A phenylalanine on one of the target's loops stands out at this site, with two residues of the starting nanobody's CDR3 resting against its ring. The target is a DUF1579 domain-containing protein from Planctomycetota, possibly just one domain of it.

Target: MKKICFFTLLALIAGGCQISNTLKNDKDIAKTFPKSLAAVWEGYFSEIHWVIKFSPEGTIEFAKPPFVGEFVGENSEAIFPMQGDNNTMIVKTGDFLVDYKSDGTLNVSLEIINCDAMTPVGRMEMRGTEYLLGKVDLEKGIWDATWITDGTYWITPLGDERTELPKDEEDGGNEITLKRMIRKDDPNAPSK

Starting nanobody: QVQLVESGGGLVQAGGSLRLSCAASGFTSRRIIMWWYRQAPGKEREWVAAIYGIGGITWYADSVKGRFTISRDNAKNTVYLQMNSLKPEDTAVYYCNVQPVSPFGPFQNYWGQGTQVTVSA

Folding the sequences together gives this model.
Amino acid sequence: MKKICFFTLLALIAGGCQISNTLKNDKDIAKTFPKSLAAVWEGYFSEIHWVIKFSPEGTIEFAKPPFVGEFVGENSEAIFPMQGDNNTMIVKTGDFLVDYKSDGTLNVSLEIINCDAMTPVGRMEMRGTEYLLGKVDLEKGIWDATWITDGTYWITPLGDERTELPKDEEDGGNEITLKRMIRKDDPNAPSK
Amino acid sequence: QVQLVESGGGLVQAGGSLRLSCAASGFTSRRIIMWWYRQAPGKEREWVAAIYGIGGITWYADSVKGRFTISRDNAKNTVYLQMNSLKPEDTAVYYCNVQPVSPFGPFQNYWGQGTQVTVSA
């Protein structure tokens, strides 16, 4: 069983505990998962649209990650056309995990076994985990989360060897964008 | 929101030089690929040069290798294209493009409005 590294937003920004530790599967989450979370949640991180649906059992039924035209489930494979080109993107997902606590902590991890696309400069590949980490207000239907990518990227130029793309040493290569997710089936939700 | 503003285009004689700029805003990650594309009248848009936001990794189309240099100023969030030894066939509208390199993107493209480069014989 993998060790859970508990993050705060400040610890992540300050470069504290690395996100290499994944959320674990909480088999008891269904007993404590609020029914009001079992809804579609969506928001924008910059112009990057996220959609996530939680089940009543505290799992993720699907996510619509940015840049893809269809929703993706855990432990699945999908093939998408890339924007403005004949190229395709192949996405293989791993475990989707949820960590909810009574203090309003709501954390999600989406494992990417492989994301694979051709570009004009070669084949690009990615493996890692996408995180949405934050706090939810169940009454307001607002989930304030930070989107963090902890991944490794490669490029295989045409006729050349696979090369790992470097990470930003200061923040471990993670992208951090704080944004608000809104519950979409709550008619009393605050303005977006 | 992501916004891209190209500048630096103009009219220049063959053999001359221009430096294009693309000022970007609305993102915080350097794990992105920034591209220069160009489109000549009646032709399809083609890539010219690319730079990964970390480590100074660059790529060039064969038609511009040795003449063009792509660079990035991370503090200003700006990408440059230094174009030397310009030829009439370099005449085109030049576009800046950003592809975030996330596990579900590098696949969303953000484009600027373009800047005209005209190279007279």

Every structure and binding verdict here is a computed prediction, untested by experiment. Numbering runs sequentially along each chain, not by an antibody scheme, making that phenylalanine the target's F67. Each step edits the parent, the best nanobody so far, and only an improvement replaces it.

## Step 1: Two serines and a proline

In CDR1, S29 grazes the target's E175. In CDR3, S102 brushes target F67, E130, T149 and Y153, while P106 has no lasting contact. What do S29F, S102R and P106F do together?

Prediction: The design is expected to be a stronger binder and becomes the parent. F29 lies against target F67 and W147, R102 forms salt bridges with target E130 and E175, and F106 meets target M82, M89 and M124. The rings plausibly cover unused hydrophobic surface, though no single edit can take the credit.

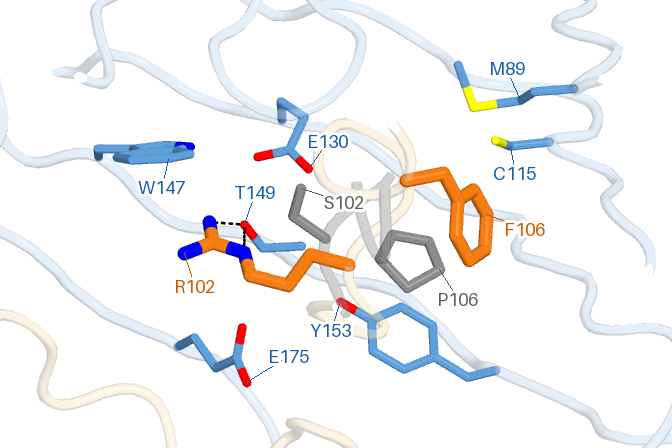
S102R and P106F near target M89, E130 and E175, with old side chains gray, new ones orange and target residues blue. Throughout, dashed lines are the polar contacts of just the one model drawn; the text goes by what most predictions agree on, which may be fewer bonds.

## Step 2: Leucine at 103

P103 in CDR3 rests on the target's I112 and Y153. How does P103L fare?

Prediction: Expected binding is about the same, so the parent stays. L103 finds different partners in target I48, P66 and W147, while the binder's F29 and P100 leave target F67. Gains and losses may cancel.

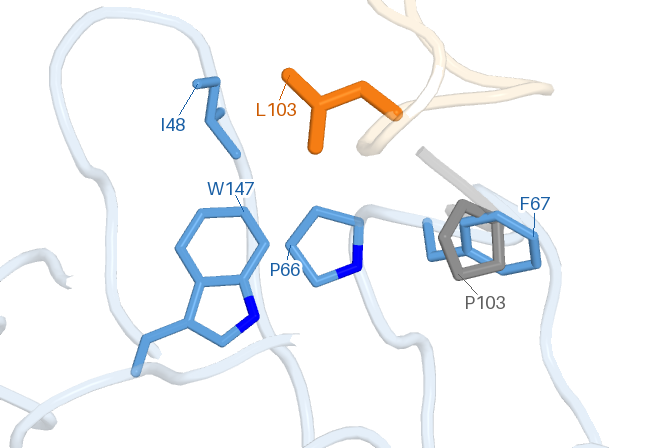
P103L near target I48, P66 and W147, with the old binder laid onto the new pose.

## Step 3: Valine, glutamine and lysine

I33 in CDR1 touches the target's M124. In CDR3, F104 sits against target P65, V68, I112 and E130, and G105 has no steady partner. What follows from I33V, F104Q and G105K?

Prediction: A much weaker binder is expected. The nanobody shifts, V33 only skims target M124, and Q104 contacts just target F67. K105 gains a salt bridge with target E70, which apparently cannot offset the lost hydrophobic packing. The three effects cannot be separated.

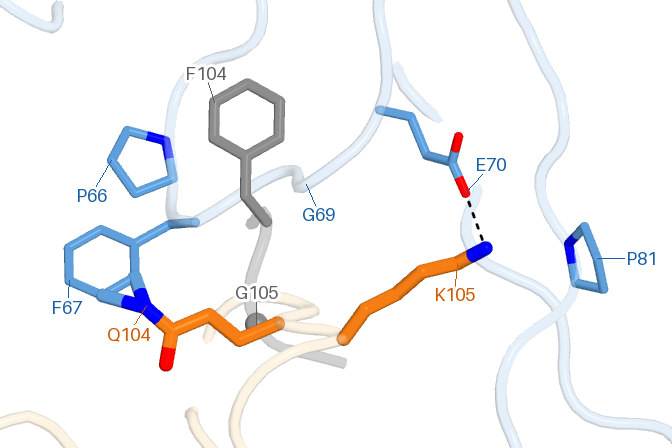
F104Q and G105K near target F67 and E70, with the old binder laid onto the new pose.

## Step 4: Threonine at 102

R102 forms salt bridges with the target's E130 and E175, hydrogen-bonds to its T149 and leans on its F67 and W147. What does R102T do?

Prediction: This version is expected to be a stronger binder, and it becomes the parent. T102 touches the target only lightly, but the binder's V2, F27 and T28 now engage target E47. A compact side chain may let the nanobody seat better and avoid the cost of stripping water from a charge.

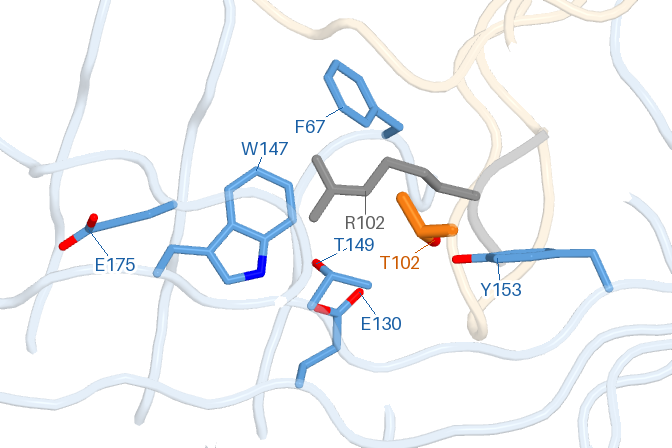
R102T beside target E130, W147, T149 and E175.

## Step 5: Arginine at 103

P103 now nestles among the target's I112, R127, G128, E130, T149 and Y153. What happens with P103R?

Prediction: The result is expected to be a far weaker binder, and the parent stays. R103 reaches target W147 and hydrogen-bonds to target T149, but the pose moves and the contacts with target E47 break. A long, charged side chain probably cannot fit where proline sat.

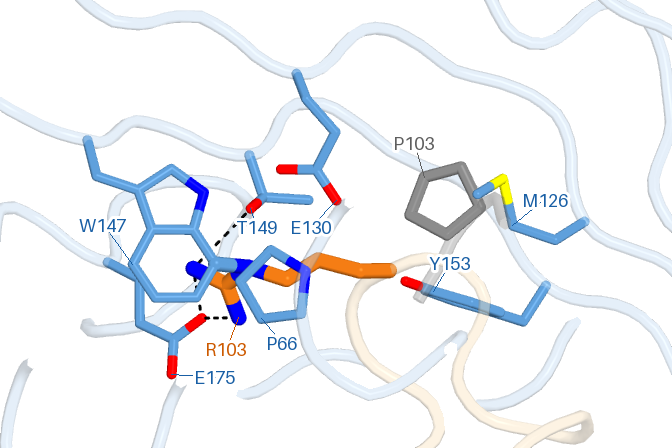
P103R near target E130, W147 and T149.

## Step 6: Three neighbours in CDR3

T102 makes only glancing contacts, and P103 sits by the target's I112 and Y153. F104 fills a pocket of target P65, V68, V72, L110, I112 and E130. How do T102R, P103L and F104L fare?

Prediction: Together they are expected to make a weaker binder. R102 adds hydrogen bonds, but in a shifted pose L103 moves to target I48 and P66, and L104 to target A117 and M124. Vacating both original sites may cost more than those bonds return.

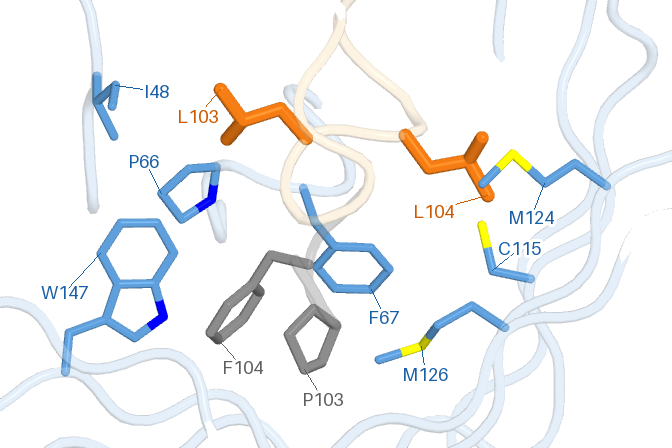
P103L and F104L near target I48, P66 and M124, with the old binder laid onto the new pose.

## Step 7: Leucine at 104

F104 reaches the target's V72 and L110 within that pocket. What does F104L do alone?

Prediction: Here a weaker binder is expected. L104 keeps target P65, V68, I112 and E130, and adds a backbone hydrogen bond to the last, but falls short of V72 and L110. The binder's F27 and T28 also release target E47. Leucine seems too small to fill the space.

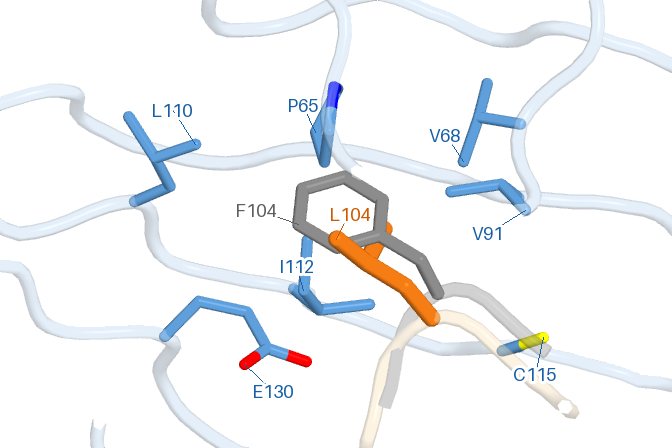
F104L among target P65, V68, L110 and I112.

## Step 8: Leucine at 108

Q108 in CDR3 lies against the target's F67. How does Q108L compare?

Prediction: The edited nanobody is expected to be a weaker binder. L108 turns to target I48, and the binder's V2, F27 and T28 lose target E47. Extra hydrophobicity seems no substitute for glutamine's fit against the ring.

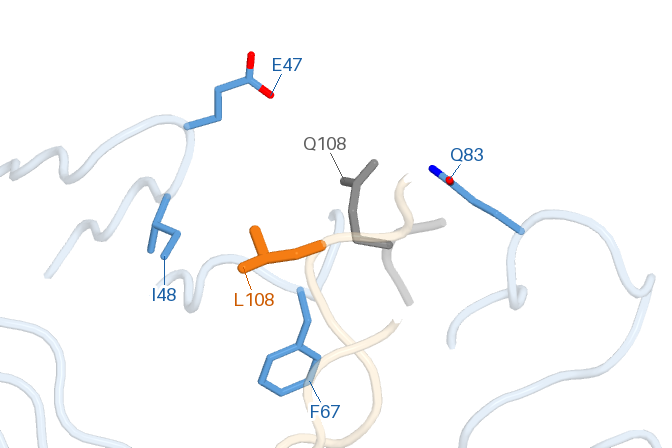
Q108L near target E47, I48 and F67.

## Step 9: Leucine at 110

Y110, at the end of CDR3, only brushes the target's E47 and F67. What is the effect of Y110L?

Prediction: It is expected to yield a weaker binder. L110 has no lasting target contact, the pose shifts and CDR1 leaves target E47. Tyrosine's slight contacts hardly explain this, so it may support the binder's own loops.

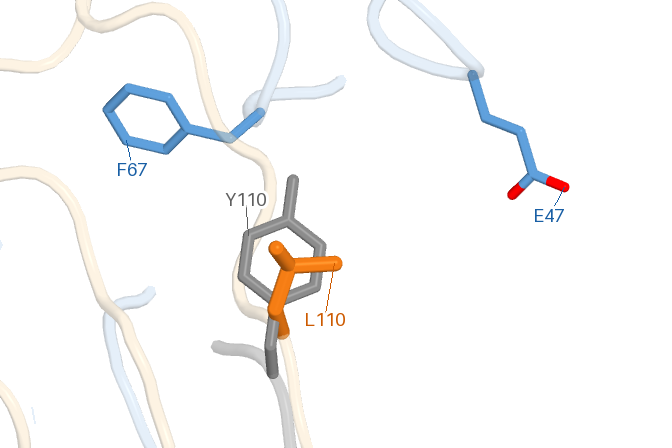
Y110L near target E47 and F67.

## Step 10: Positions 102, 107 and 108

T102 grazes the target, F107 packs against target F67, V68, F80 and M89, and Q108 touches target F67. What comes of T102R, F107P and Q108L?

Prediction: The combination is expected to be a weaker binder. In a displaced pose, R102 forms a salt bridge with target E130, P107 keeps only target F67, and L108 merely skims it. Losing the ring at 107 may contribute, but the other two edits could account for the decline.

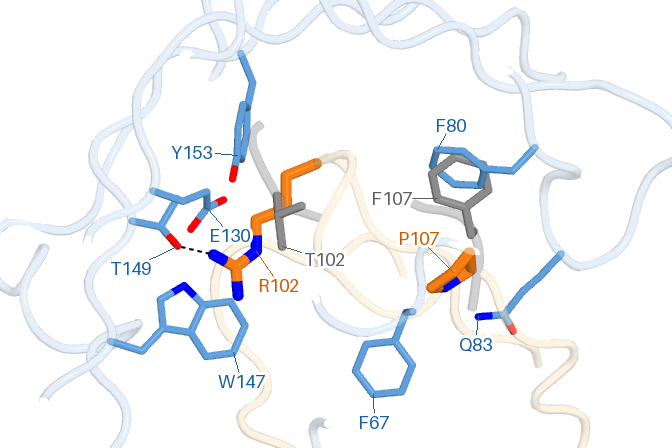
T102R and F107P near target F67, F80 and E130.

## Step 11: Serine at 105

G105 lies just within reach of the target's M89, C115 and M126. What does G105S change?

Prediction: A far weaker binder is expected. The nanobody moves, CDR1 loses target E47, and S105 only grazes target P66 and F67. There may be no room for a side chain here, or the loop may need a backbone bend that glycine adopts most easily.

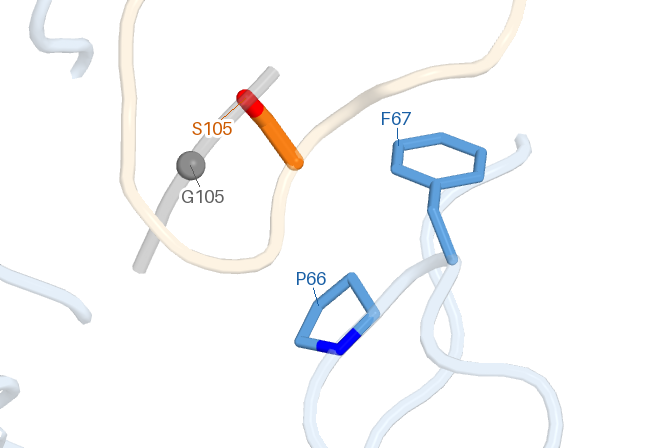
G105S near target P66 and F67, with the old binder laid onto the new pose.

## Step 12: Arginine at 105

The parent keeps G105, faintly touching the target's M89, C115 and M126. How does G105R fare?

Prediction: This too is expected to be a much weaker binder. The pose shifts, leaving R105 brushing target F67 and N174. Since small serine and long arginine both fare badly, the likely cause is the loss of glycine itself.

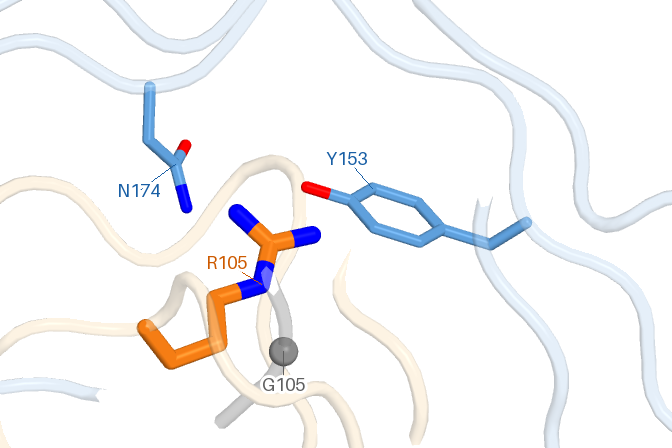
G105R near target Y153 and N174, with the old binder laid onto the new pose.

## Step 13: Tyrosine, aspartate and serine

F27 in CDR1 rests on the target's E47. In CDR3, F106 covers target M82, M89, A117, T119, M124 and M126, and N109 grazes target Q83. What do F27Y, F106D and N109S do?

Prediction: The expectation is a weaker binder. The pose changes, Y27 only skims target S46, and neither D106 nor S109 holds a contact. A carboxylate is poorly suited to a methionine-rich patch, making F106D the main suspect, though it is not tested alone.

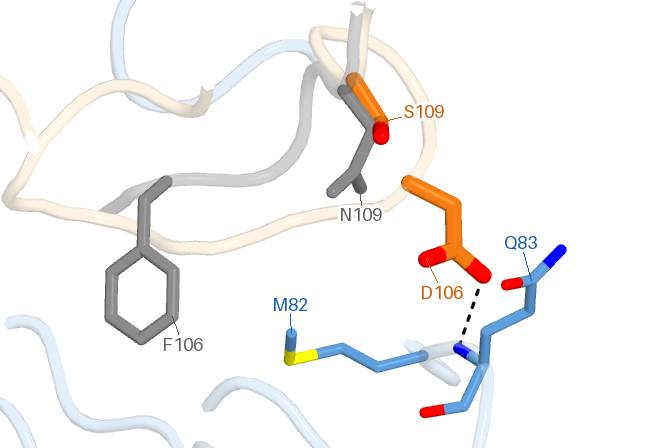
F106D and N109S near target M82 and Q83, with the old binder laid onto the new pose.

## Step 14: Aspartate at 103

P103 packs between the target's I112, E130, Y153 and their neighbours. What is the outcome of P103D?

Prediction: Aspartate is expected to give a weaker binder. D103 stays by target I112, hydrogen-bonds to target Y153 and makes a backbone hydrogen bond with target E130. It also brings its negative charge close to that glutamate's, and repulsion plus reduced packing probably outweighs the new bonds.

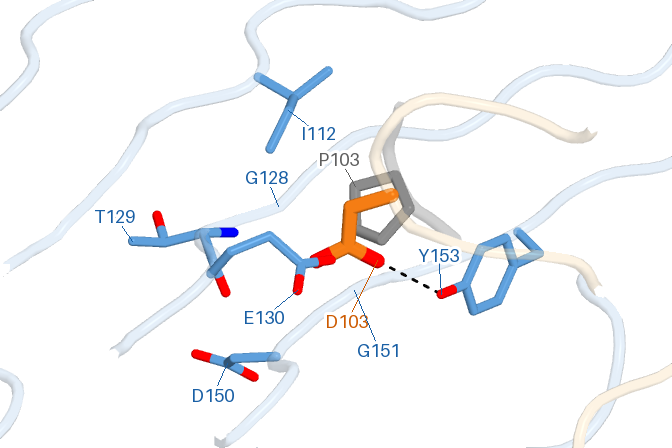
D103 from the P103D edit beside target I112, E130 and Y153.

## Step 15: An edit in each CDR

F29 touches the target's F67, W147 and I176, and its backbone hydrogen-bonds to target E47. W59 in CDR2 lies on target V121, I155 and L165, and F104 occupies its pocket. How do F29I, W59Y and F104L fare?

Prediction: This trio is expected to produce a weaker binder. I29 has no steady contact, Y59 loses target L165, and L104 again misses target V72 and L110. Each smaller side chain covers less surface, but F104L alone is already unfavorable, so the others' share is unknown.

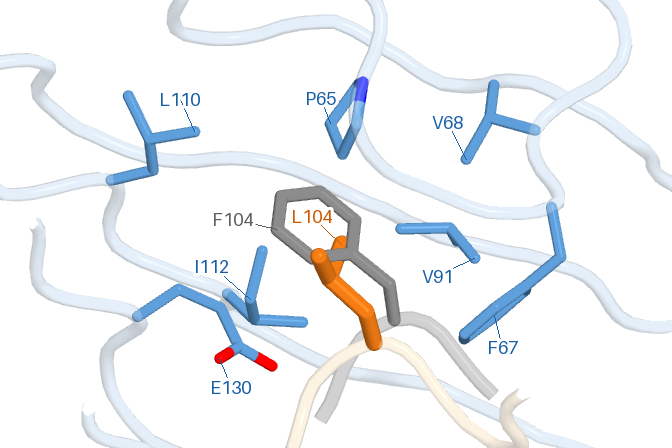
F104L among target P65, V68, L110 and I112.

## Step 16: Tyrosine at 103

P103 sits close against the target's strand at R127, G128 and E130. What does P103Y do?

Prediction: With tyrosine, a weaker binder is expected. Y103 ends up on target I48 and W147, the pose shifts and CDR1 lets go of target E47. Like leucine and arginine, it appears too bulky for proline's niche, although leucine's relocation is tolerated in an earlier parent.

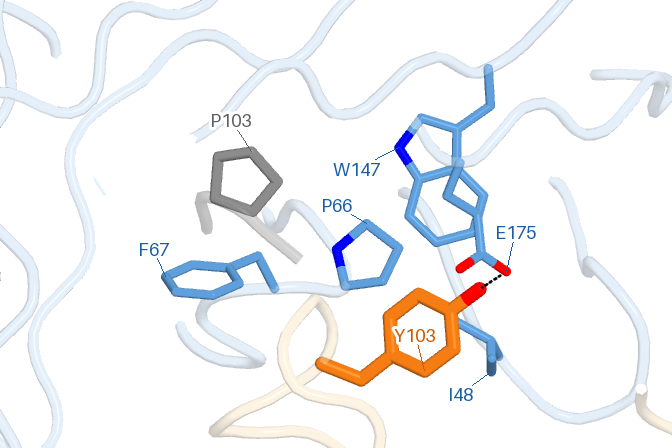
P103Y near target I48 and W147, with the old binder laid onto the new pose.

## What this target wants

The best design comes from step 4 and differs from the start by S29F, S102T and P106F. It is expected to be a much stronger binder than the start, and its interface is modelled with confidence.

Final nanobody: QVQLVESGGGLVQAGGSLRLSCAASGFTFRRIIMWWYRQAPGKEREWVAAIYGIGGITWYADSVKGRFTISRDNAKNTVYLQMNSLKPEDTAVYYCNVQPVTPFGFFQNYWGQGTQVTVSA

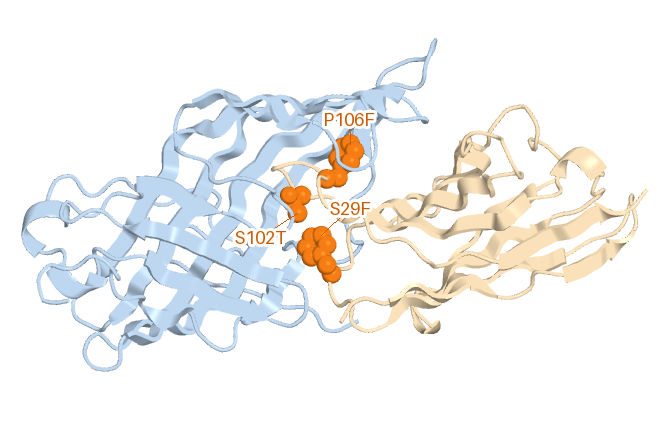
The whole final complex, target pale blue and binder pale orange, with side chains that differ from the start as orange spheres.

The predictions favor a CDR3 rich in aromatic rings. F104 fills the pocket reaching target V72 and L110, F106 covers the target's methionines, and F107 meets target F67 and F80. Of these, only F104 is tested alone. Around them, the preference is for threonine over arginine at 102, compact proline at 103, glycine at 105, and Q108 and Y110 left in place.

In CDR1, the favored design has F29 against target F67 and W147, with T28 and F29 hydrogen-bonding to target E47. Most designs predicted to be weaker after step 4 lose contacts with that glutamate. The binder's W35, W47, Y52 and W59 add aromatic packing around target V121 and L165.

The predictions argue against replacing G105, shrinking F104, putting charge or a large ring at 103, and trading hydrophobic fit for an extra salt bridge or hydrogen bond.